# Designing a nanobody against a saccharopine dehydrogenase-like oxidoreductase

Target, a saccharopine dehydrogenase-like oxidoreductase (possibly one domain of it): MEINQRPYHLVVFGASGFTGQFVAEEVAREQVASGQSSSLPWAVAGRSREKLQRVLERAALKLGRPTLSSKVGIIICDVTNPASLDEMAKQAAIVLNCVGPYRFYGEPVVKACVENGTSCIDICGEPQTPLKH

Starting nanobody, numbered sequentially rather than by an antibody scheme: QVQLVESGGGSVQPGESLRLSCQASGRFRLIPEMAWYRQAPGKQRELVARISYGGGTAYGDSAWGRFTISRDNTRNTVYLQMTSLNVEDTAVYYCNGNALSLTPDLRLSNYWGRGTQVTVSS

Modelled complex:
């Protein structure tokens, strides 16, 4: 319920997807650069623990941080399962949503975040498109 | 801090093509949305094109059908391929981006490049 009591500051949802793996790597790089005392707890989320683990292991190798994958949380979450979205959102202060395509999947994630007081940031969404094309 | 640096501008004749690049650099370079704007002499700055991190695009009226925006997220670079240029495309082209900062708290901050001149003259 309270934001500061949640296990994670940040969750990268869709981290095993095409775009999400690069977002997760960038978050990992930032957390390493921030140092030990500035590190915030974070997790990756998606449908497959195995794929999420591989994303973290790949990032660990690229960053030269062999313990990275053991320090980052893993949340099993499926965008088509509203209960799993709720369970993800309540564990996080902020969700970086990388699950697309957005016209099918963005709204359920935003709804779960709003209902749980979680900030939701759309990383992979469509641009604002007021223009004719 | 994030810096946006444009390149690829220059002088060309009508009908020719140019490719602009904008590279984002800095400590953290996750930029959910990047865009090209332009400002011609005596005119207001106008949106040319924008692209999301996931690749979704939108175009201004002046660009639609002739210009293509793309991005390379591993290099944190956005491109504008301009074809069938005409004199009315003469302008300074600016890169714009909303960069996501994870420290100290999560924030979006808006950044502009210094611009690159495109001149189309016969």
């Amino acid at each position: 319920m309270e934001i500061n009591q949640r296990p994670y500051h940040l969750v990268v949802f869709g981290a095993s997807g095409f775009t999400g793996q690069f977002v997760a790597e960038e978050v990992a790089r930032e957390q390493v650069a921030s140092g030990q005392s500035s590190s915030l707890p974070w997790a990756v989320a998606g449908r497959s623990r195995e794929k999420l683990q591989r994303v973290l292991e790949r990032a660990a190798l690229k960053l030269g941080r062999p313990t990275l994958s053991s320090k980052v949380g893993i949340i099993i979450c499926d965008v088509t399962n509203p209960a799993s979205l709720d369970e993800m959102a309540k564990q996080a202060a902020i969700v970086l949503n990388c699950v697309g395509p957005y016209r099918f999947y963005g709204e359920p994630v935003v709804k779960a975040c709003v209902e749980n007081g979680t900030s939701c940031i759309d990383i992979c969404g469509e641009p604002q498109t007021p223009l004719k094309h | 801090q994030v810096q946006l640096v444009e390149s690829g501008g220059g002088s060309v004749q009508p009908g020719e093509s140019l490719r602009l690049s904008c590279q984002a650099s800095g400590r953290f370079r996750l930029i959910p949305e990047m865009a090209w704007y332009r400002q011609a002499p005596g005119k207001q700055r106008e949106l040319v094109a924008r692209i999301s991190y996931g690749g979704g695009t939108a175009y201004g009226d002046s660009a639609w059908g002739r210009f293509t925006i793309s991005r390379d997220n591993t290099r944190n670079t956005v491109y504008l391929q301009m074809t069938s240029l005409n004199v009315e495309d003469t302008a300074v082209y600016y890169c714009n981006g909303n960069a996501l900062s994870l420290t100290p708290d999560l924030r979006l901050s808006n950044y502009w490049g210094r611009g690159t001149q495109v001149t189309v003259s016969s």

All structures and binding effects here were predicted by computation and are not experimental findings.

## Design 1: F28N, G56N, A58E

With F28N in CDR1 and G56N and A58E in CDR2, predicted binding was on par with that of the starting baseline. N28 made a backbone hydrogen bond to target E30, where phenylalanine had no steady contact. N56 hydrogen-bonded to the backbone of target C124 and G125 and packed against E126 and P127, while E58 lay against target Q128. Binder R50, however, lost target P127. The added contacts brought no net benefit, and the baseline stood.

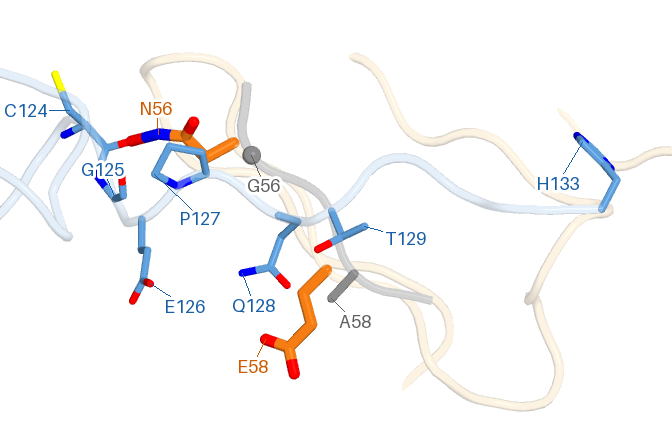
G56N and A58E beside target C124 to T129 and H133, with old side chains gray, new ones orange and target residues blue. Dashes in these pictures mark polar contacts in a single prediction; the text goes by what most predictions agree on, which may be fewer bonds.

## Design 2: Y53K, Y59A, L100Q

The outcome of Y53K, Y59A and L100Q was a predicted loss of binding. In CDR2, Y53 had packed against target T19, V23 and I123, and Y59 had bonded backbone to backbone with target H133. In CDR3, L100 had rested on target L96 and I121. The variant could not be placed reliably. Polar groups probably suited these largely hydrophobic patches poorly, although no substitution could be blamed individually.

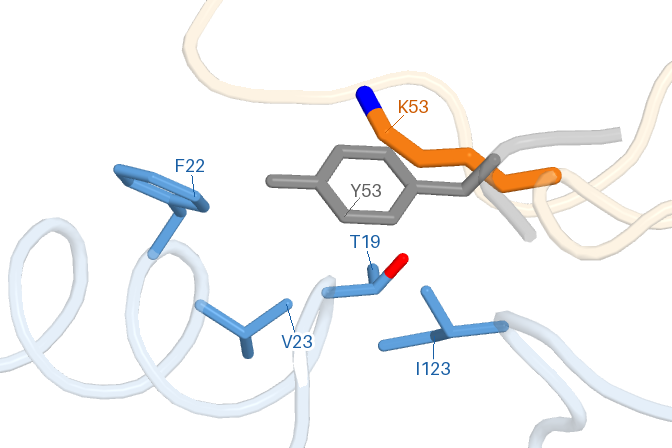
Y53K with target T19, F22, V23 and I123.

## Design 3: S52F, T103S, D105P

With S52F in CDR2 and T103S and D105P in CDR3, the modelled complex seemed more tightly bound. S52 had hydrogen-bonded to the backbone of target G125, whereas F52 packed along D122 to G125. Binder Y53 and G54 gained backbone hydrogen bonds with target I123, and binder P32 reached target I121, though R50 lost target P127.

S103 hydrogen-bonded to target E30, which threonine had only grazed, and position 105 still had no steady contact. The ring plausibly helped seat CDR2, but the credit belonged to the set. All three substitutions entered the baseline.

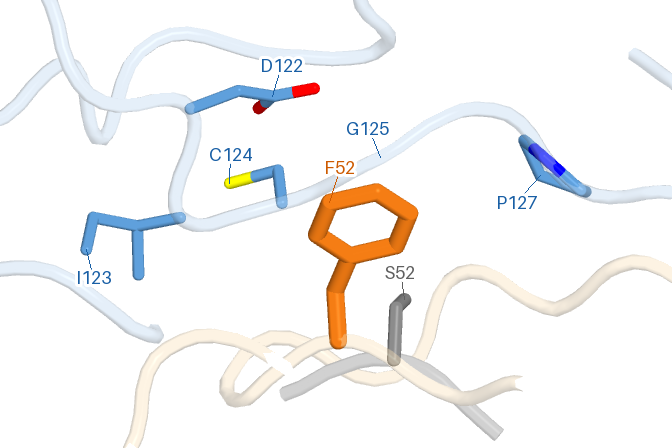
S52F with target D122 to G125 and P127.

## Design 4: F52I

The predicted affinity of the F52I variant came out far behind the baseline. No dependable pose emerged to show what replaced the packing on target D122 to G125. Isoleucine is also hydrophobic, but it is shorter and branches near the backbone, so shape probably mattered here.

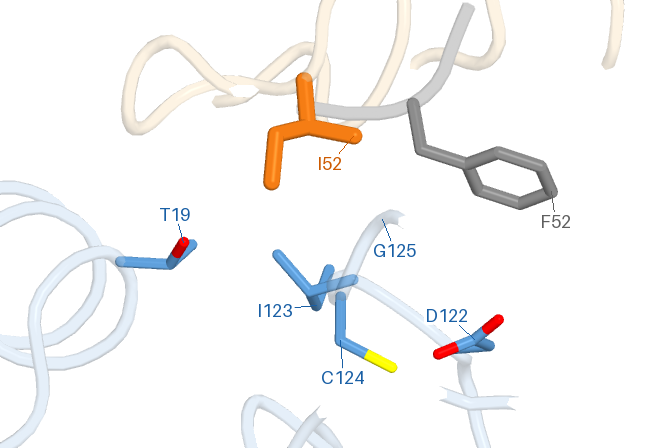
F52I with target T19 and D122 to G125.

## Design 5: F52Y, G54K, G56Y

For the CDR2 variant carrying F52Y, G54K and G56Y, predicted binding was far weaker than the baseline's, and its position on the target was uncertain. G54 and G56 had made backbone hydrogen bonds with target I123 and C124, respectively. Large side chains may have obstructed that close approach. The effect of adding a hydroxyl to F52 could not be separated out.

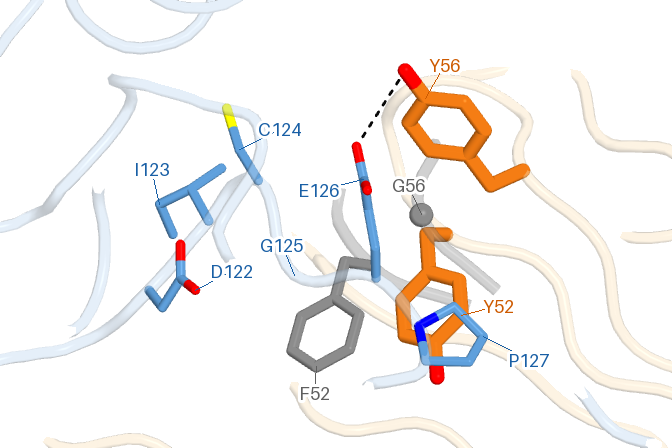
F52Y and G56Y with target D122 to P127.

## Design 6: F52L

F52L resulted in a predicted loss of binding. Leucine still packed against target D122 but no longer against I123, C124 or G125. The backbone bond from binder Y53 to target I123 disappeared, as did the bond from binder S103 to target E30. Together with F52I, this suggested that a broad, flat ring covered this stretch better than an aliphatic chain. F52 stayed.

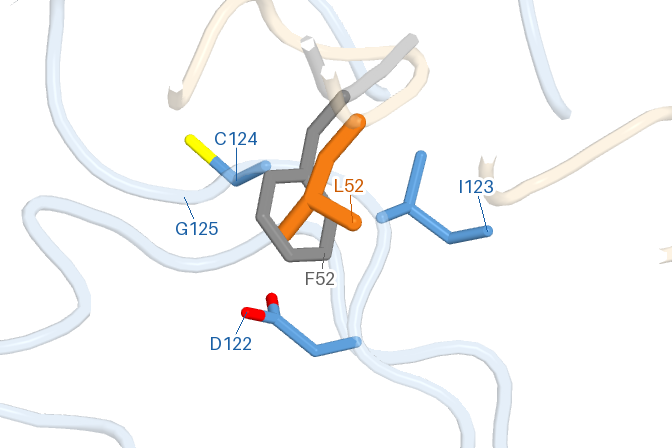
F52L with target D122 to G125.

## Design 7: A58F

With A58F in CDR2, the modelled complex seemed just as tightly bound. Phenylalanine packed against target Q128, which alanine had only brushed. Covering this polar loop residue apparently offered little, and the baseline kept alanine.

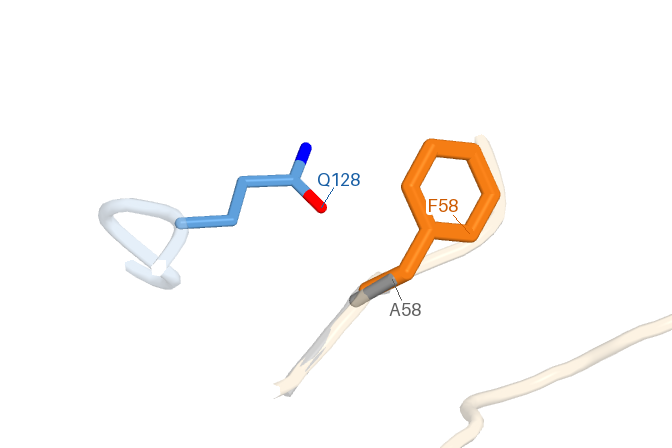
A58F with target Q128.

## Design 8: G56R

In predicted affinity, G56R fell far behind the baseline, with no trustworthy pose. Glycine had held the CDR2 backbone against target C124. Since asparagine had been accommodated here in design 1, the likely difficulty was arginine's length or charge rather than an absolute need for glycine.

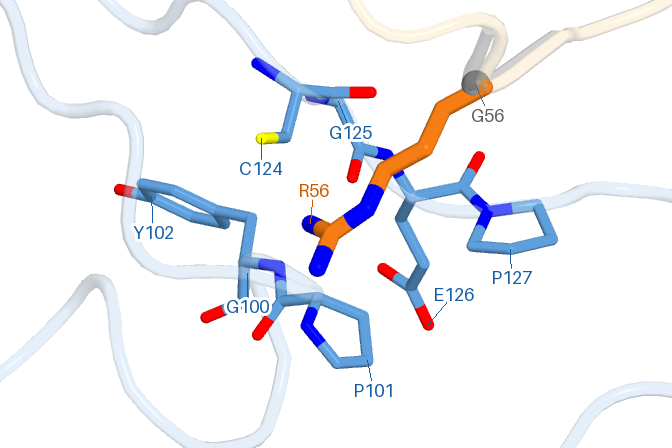
G56R laid onto the earlier design's pose, with target G100 to Y102 and C124 to P127.

## Design 9: L102I

The L102I variant in CDR3 had predicted binding on par with the baseline's. Isoleucine packed against target helix residues V27 and E30, as leucine had, although binder R29 lost its packing on E30. The site seemed to accept either branching pattern at this size. Leucine was retained.

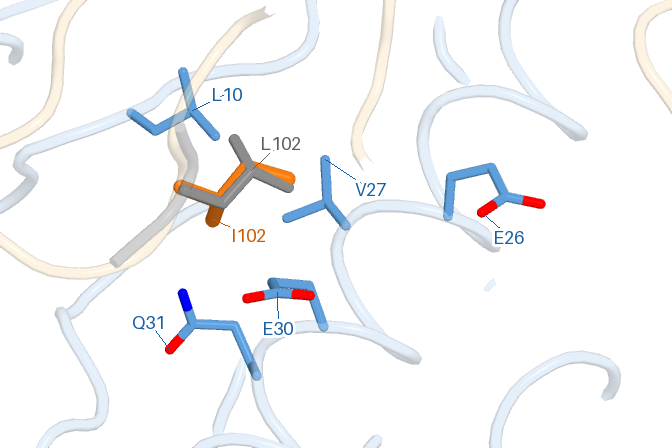
L102I with target L10, E26, V27, E30 and Q31.

## Design 10: P32V

The outcome of P32V in CDR1 was a predicted gain in binding. Valine packed against target I121 and I123, as proline had. Elsewhere, binder Y53 gained a hydrogen bond to target E26, while S103 lost its bond to target E30. Replacing the rigid proline may have let the loops settle differently while preserving hydrophobic contact. V32 joined the baseline.

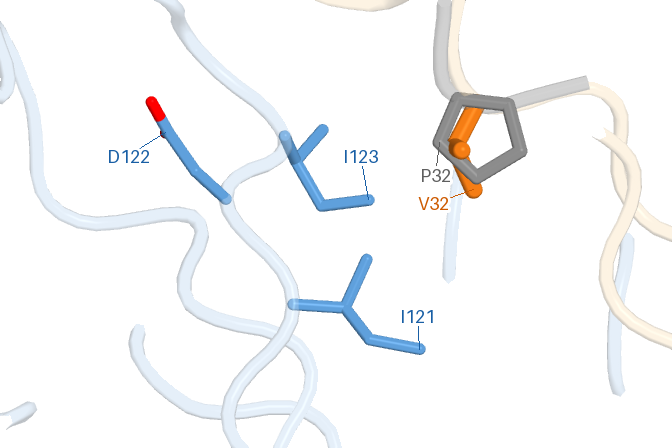
P32V with target I121, D122 and I123.

## Design 11: G54Y

With G54Y, the complex was predicted to be far more loosely bound, and no reliable arrangement was found. G54 had bonded backbone to backbone with target I123. A large ring probably either crowded that contact or disfavored a CDR2 conformation that glycine adopts easily.

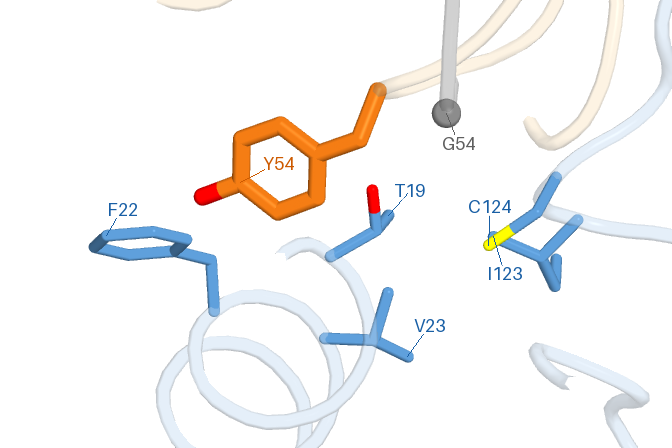
G54Y with target T19, F22, V23, I123 and C124.

## Design 12: R29H, G54Y, L102N

The expected affinity of the variant combining R29H, G54Y and L102N came out far behind, and its pose was unresolved. R29 in CDR1 had only skimmed target E26 and E30. L102 had packed against target V27 and E30, with a backbone hydrogen bond to Q31. Because G54Y alone had produced a large drop, little could be learned about the other two substitutions.

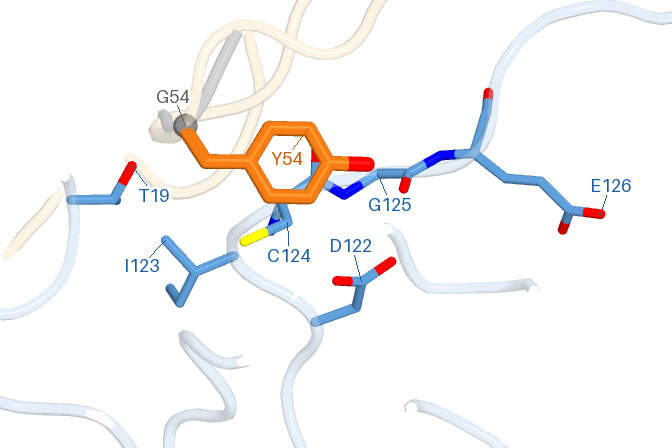
G54Y laid onto the earlier design's pose, with target T19 and D122 to E126.

## Design 13: F28G

For the F28G variant in CDR1, predicted binding was stronger than the baseline's. By this stage F28 packed against target A33 and S34 and made a backbone hydrogen bond to E30, whereas glycine hardly reached E30. Binder W64, in the framework, gained packing on target K132, and A58 lost its packing on target Q128.

These contacts did not readily explain the gain, though a more flexible CDR1 may have eased the fit elsewhere. G28 was carried forward.

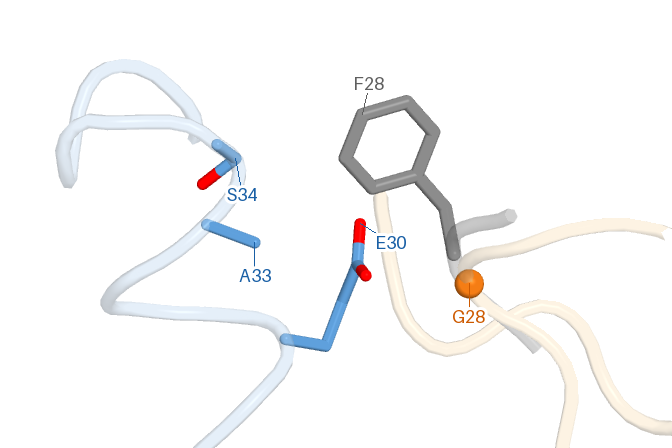
F28G with target E30, A33 and S34.

## Design 14: A58D

A58D produced no real change in predicted binding. Alanine had been in marginal contact with target L131, and aspartate was similarly marginal at Q128. Like A58F, this suggested a peripheral position with little preference for size or charge. Alanine remained.

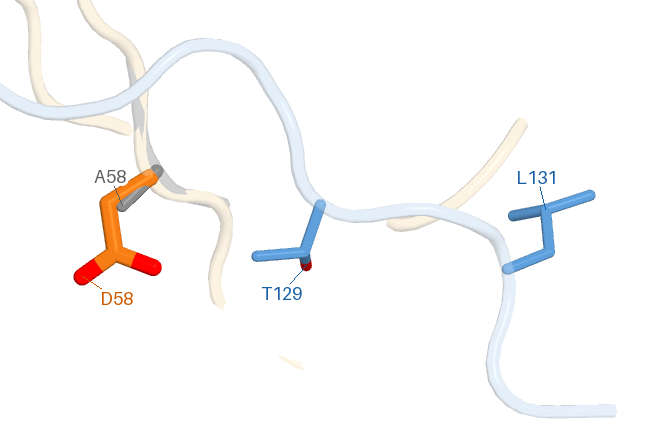
A58D with target T129 and L131.

## Design 15: L102Y

With L102Y, the modelled complex seemed far more loosely bound. Tyrosine still packed against target V27 and E30, but the backbone hydrogen bond to Q31 was gone. That alone hardly explained so large a drop. Given that isoleucine had been tolerated, the bigger, more polar side chain may have fitted poorly against the helix.

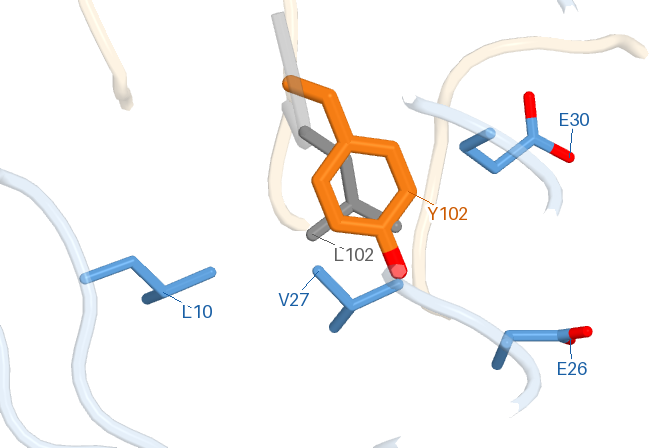
L102Y with target L10, E26, V27 and E30.

## Design 16: G56N, A58D, L106A

Set against the baseline, the predicted affinity with G56N, A58D and L106A came out far behind. N56 again bonded to the backbone of target C124 and G125 and packed against E126 and P127. Binder D58 and Y59 made backbone hydrogen bonds to target Q128, while F52 lost target D122.

In CDR3, L106 had covered target H9, L10, L40 and I94, but alanine reached only H9, adding a backbone bond there. A58D had been neutral alone and G56N had appeared in a neutral combination, so lost hydrophobic packing at 106 was the likeliest cause, though it was not isolated.

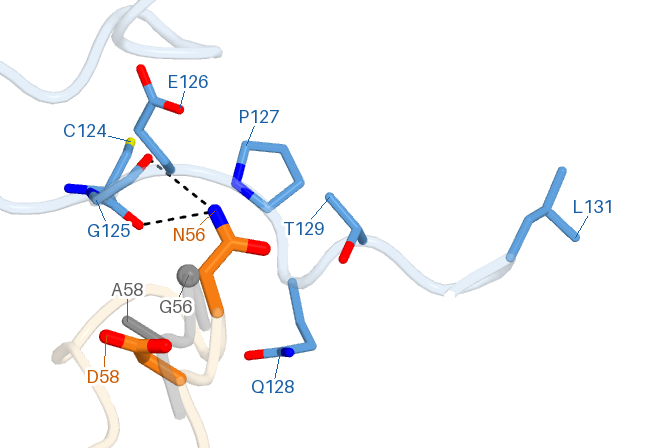
G56N and A58D with target C124 to T129 and L131.

## Design 17: Y53R, G54W, L100M

The variant with Y53R, G54W and L100M had far weaker predicted binding and could not be positioned with confidence. It replaced the tyrosine spanning target T19, V23, E26 and I123, the glycine bonded to I123, and the leucine on target L96 and I121. By analogy with G54Y, tryptophan might have been enough to cause the drop, leaving the other effects unknown.

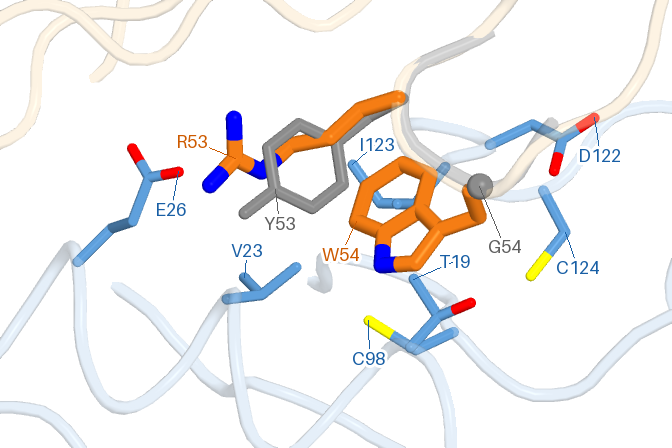
Y53R and G54W laid onto the earlier design's pose, with target T19, V23, E26, C98 and D122 to C124.

## Design 18: Y53F

The outcome of Y53F was a predicted loss of binding. Phenylalanine kept the packing on target T19, V23 and I123 and the backbone bond to I123, and it added packing on F22. Without the hydroxyl, however, both the hydrogen bond and the packing with target E26 disappeared. That polar link appeared to contribute, so tyrosine stayed.

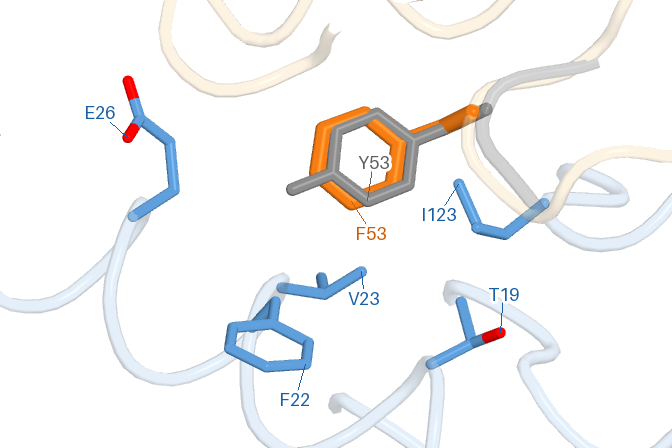
Y53F with target T19, F22, V23, E26 and I123.

## What the target wants from a binder

The best design was design 13, carrying F28G, P32V, S52F, T103S and D105P. It was predicted to bind far better than the starting nanobody, with a confidently modelled interface.

Final sequence: QVQLVESGGGSVQPGESLRLSCQASGRGRLIVEMAWYRQAPGKQRELVARIFYGGGTAYGDSAWGRFTISRDNTRNTVYLQMTSLNVEDTAVYYCNGNALSLSPPLRLSNYWGRGTQVTVSS

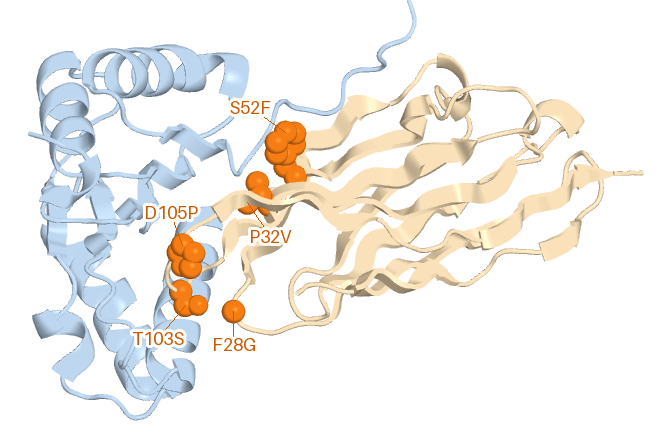
The whole final complex, with the target pale blue, the binder pale orange and side chains that differ from the start as orange spheres.

The predictions favored a CDR2 lying close along target D122 to E126, with backbone hydrogen bonds from binder Y53, G54, G56 and T57. Position 52 did best with phenylalanine rather than an aliphatic chain. Position 53 favored tyrosine, with its ring on target T19, V23 and I123 and its hydroxyl available to E26.

Around this core, the models favored medium-sized aliphatic side chains: V32 on target I121 and I123, and leucine or isoleucine at 102 on target V27 and E30. Binder L100 on target L96 and I121, and L106 on target H9, L10, L40 and I94, also looked worth keeping, although both were changed only in combinations. Glycine was preferred to phenylalanine at 28, while position 58 was largely indifferent.

The predictions argued against bulk at binder position 54, arginine at 56, tyrosine at 102 and removal of the Y53 hydroxyl. Extra contacts around target Q128 brought no predicted gain and did not make up for lost packing elsewhere.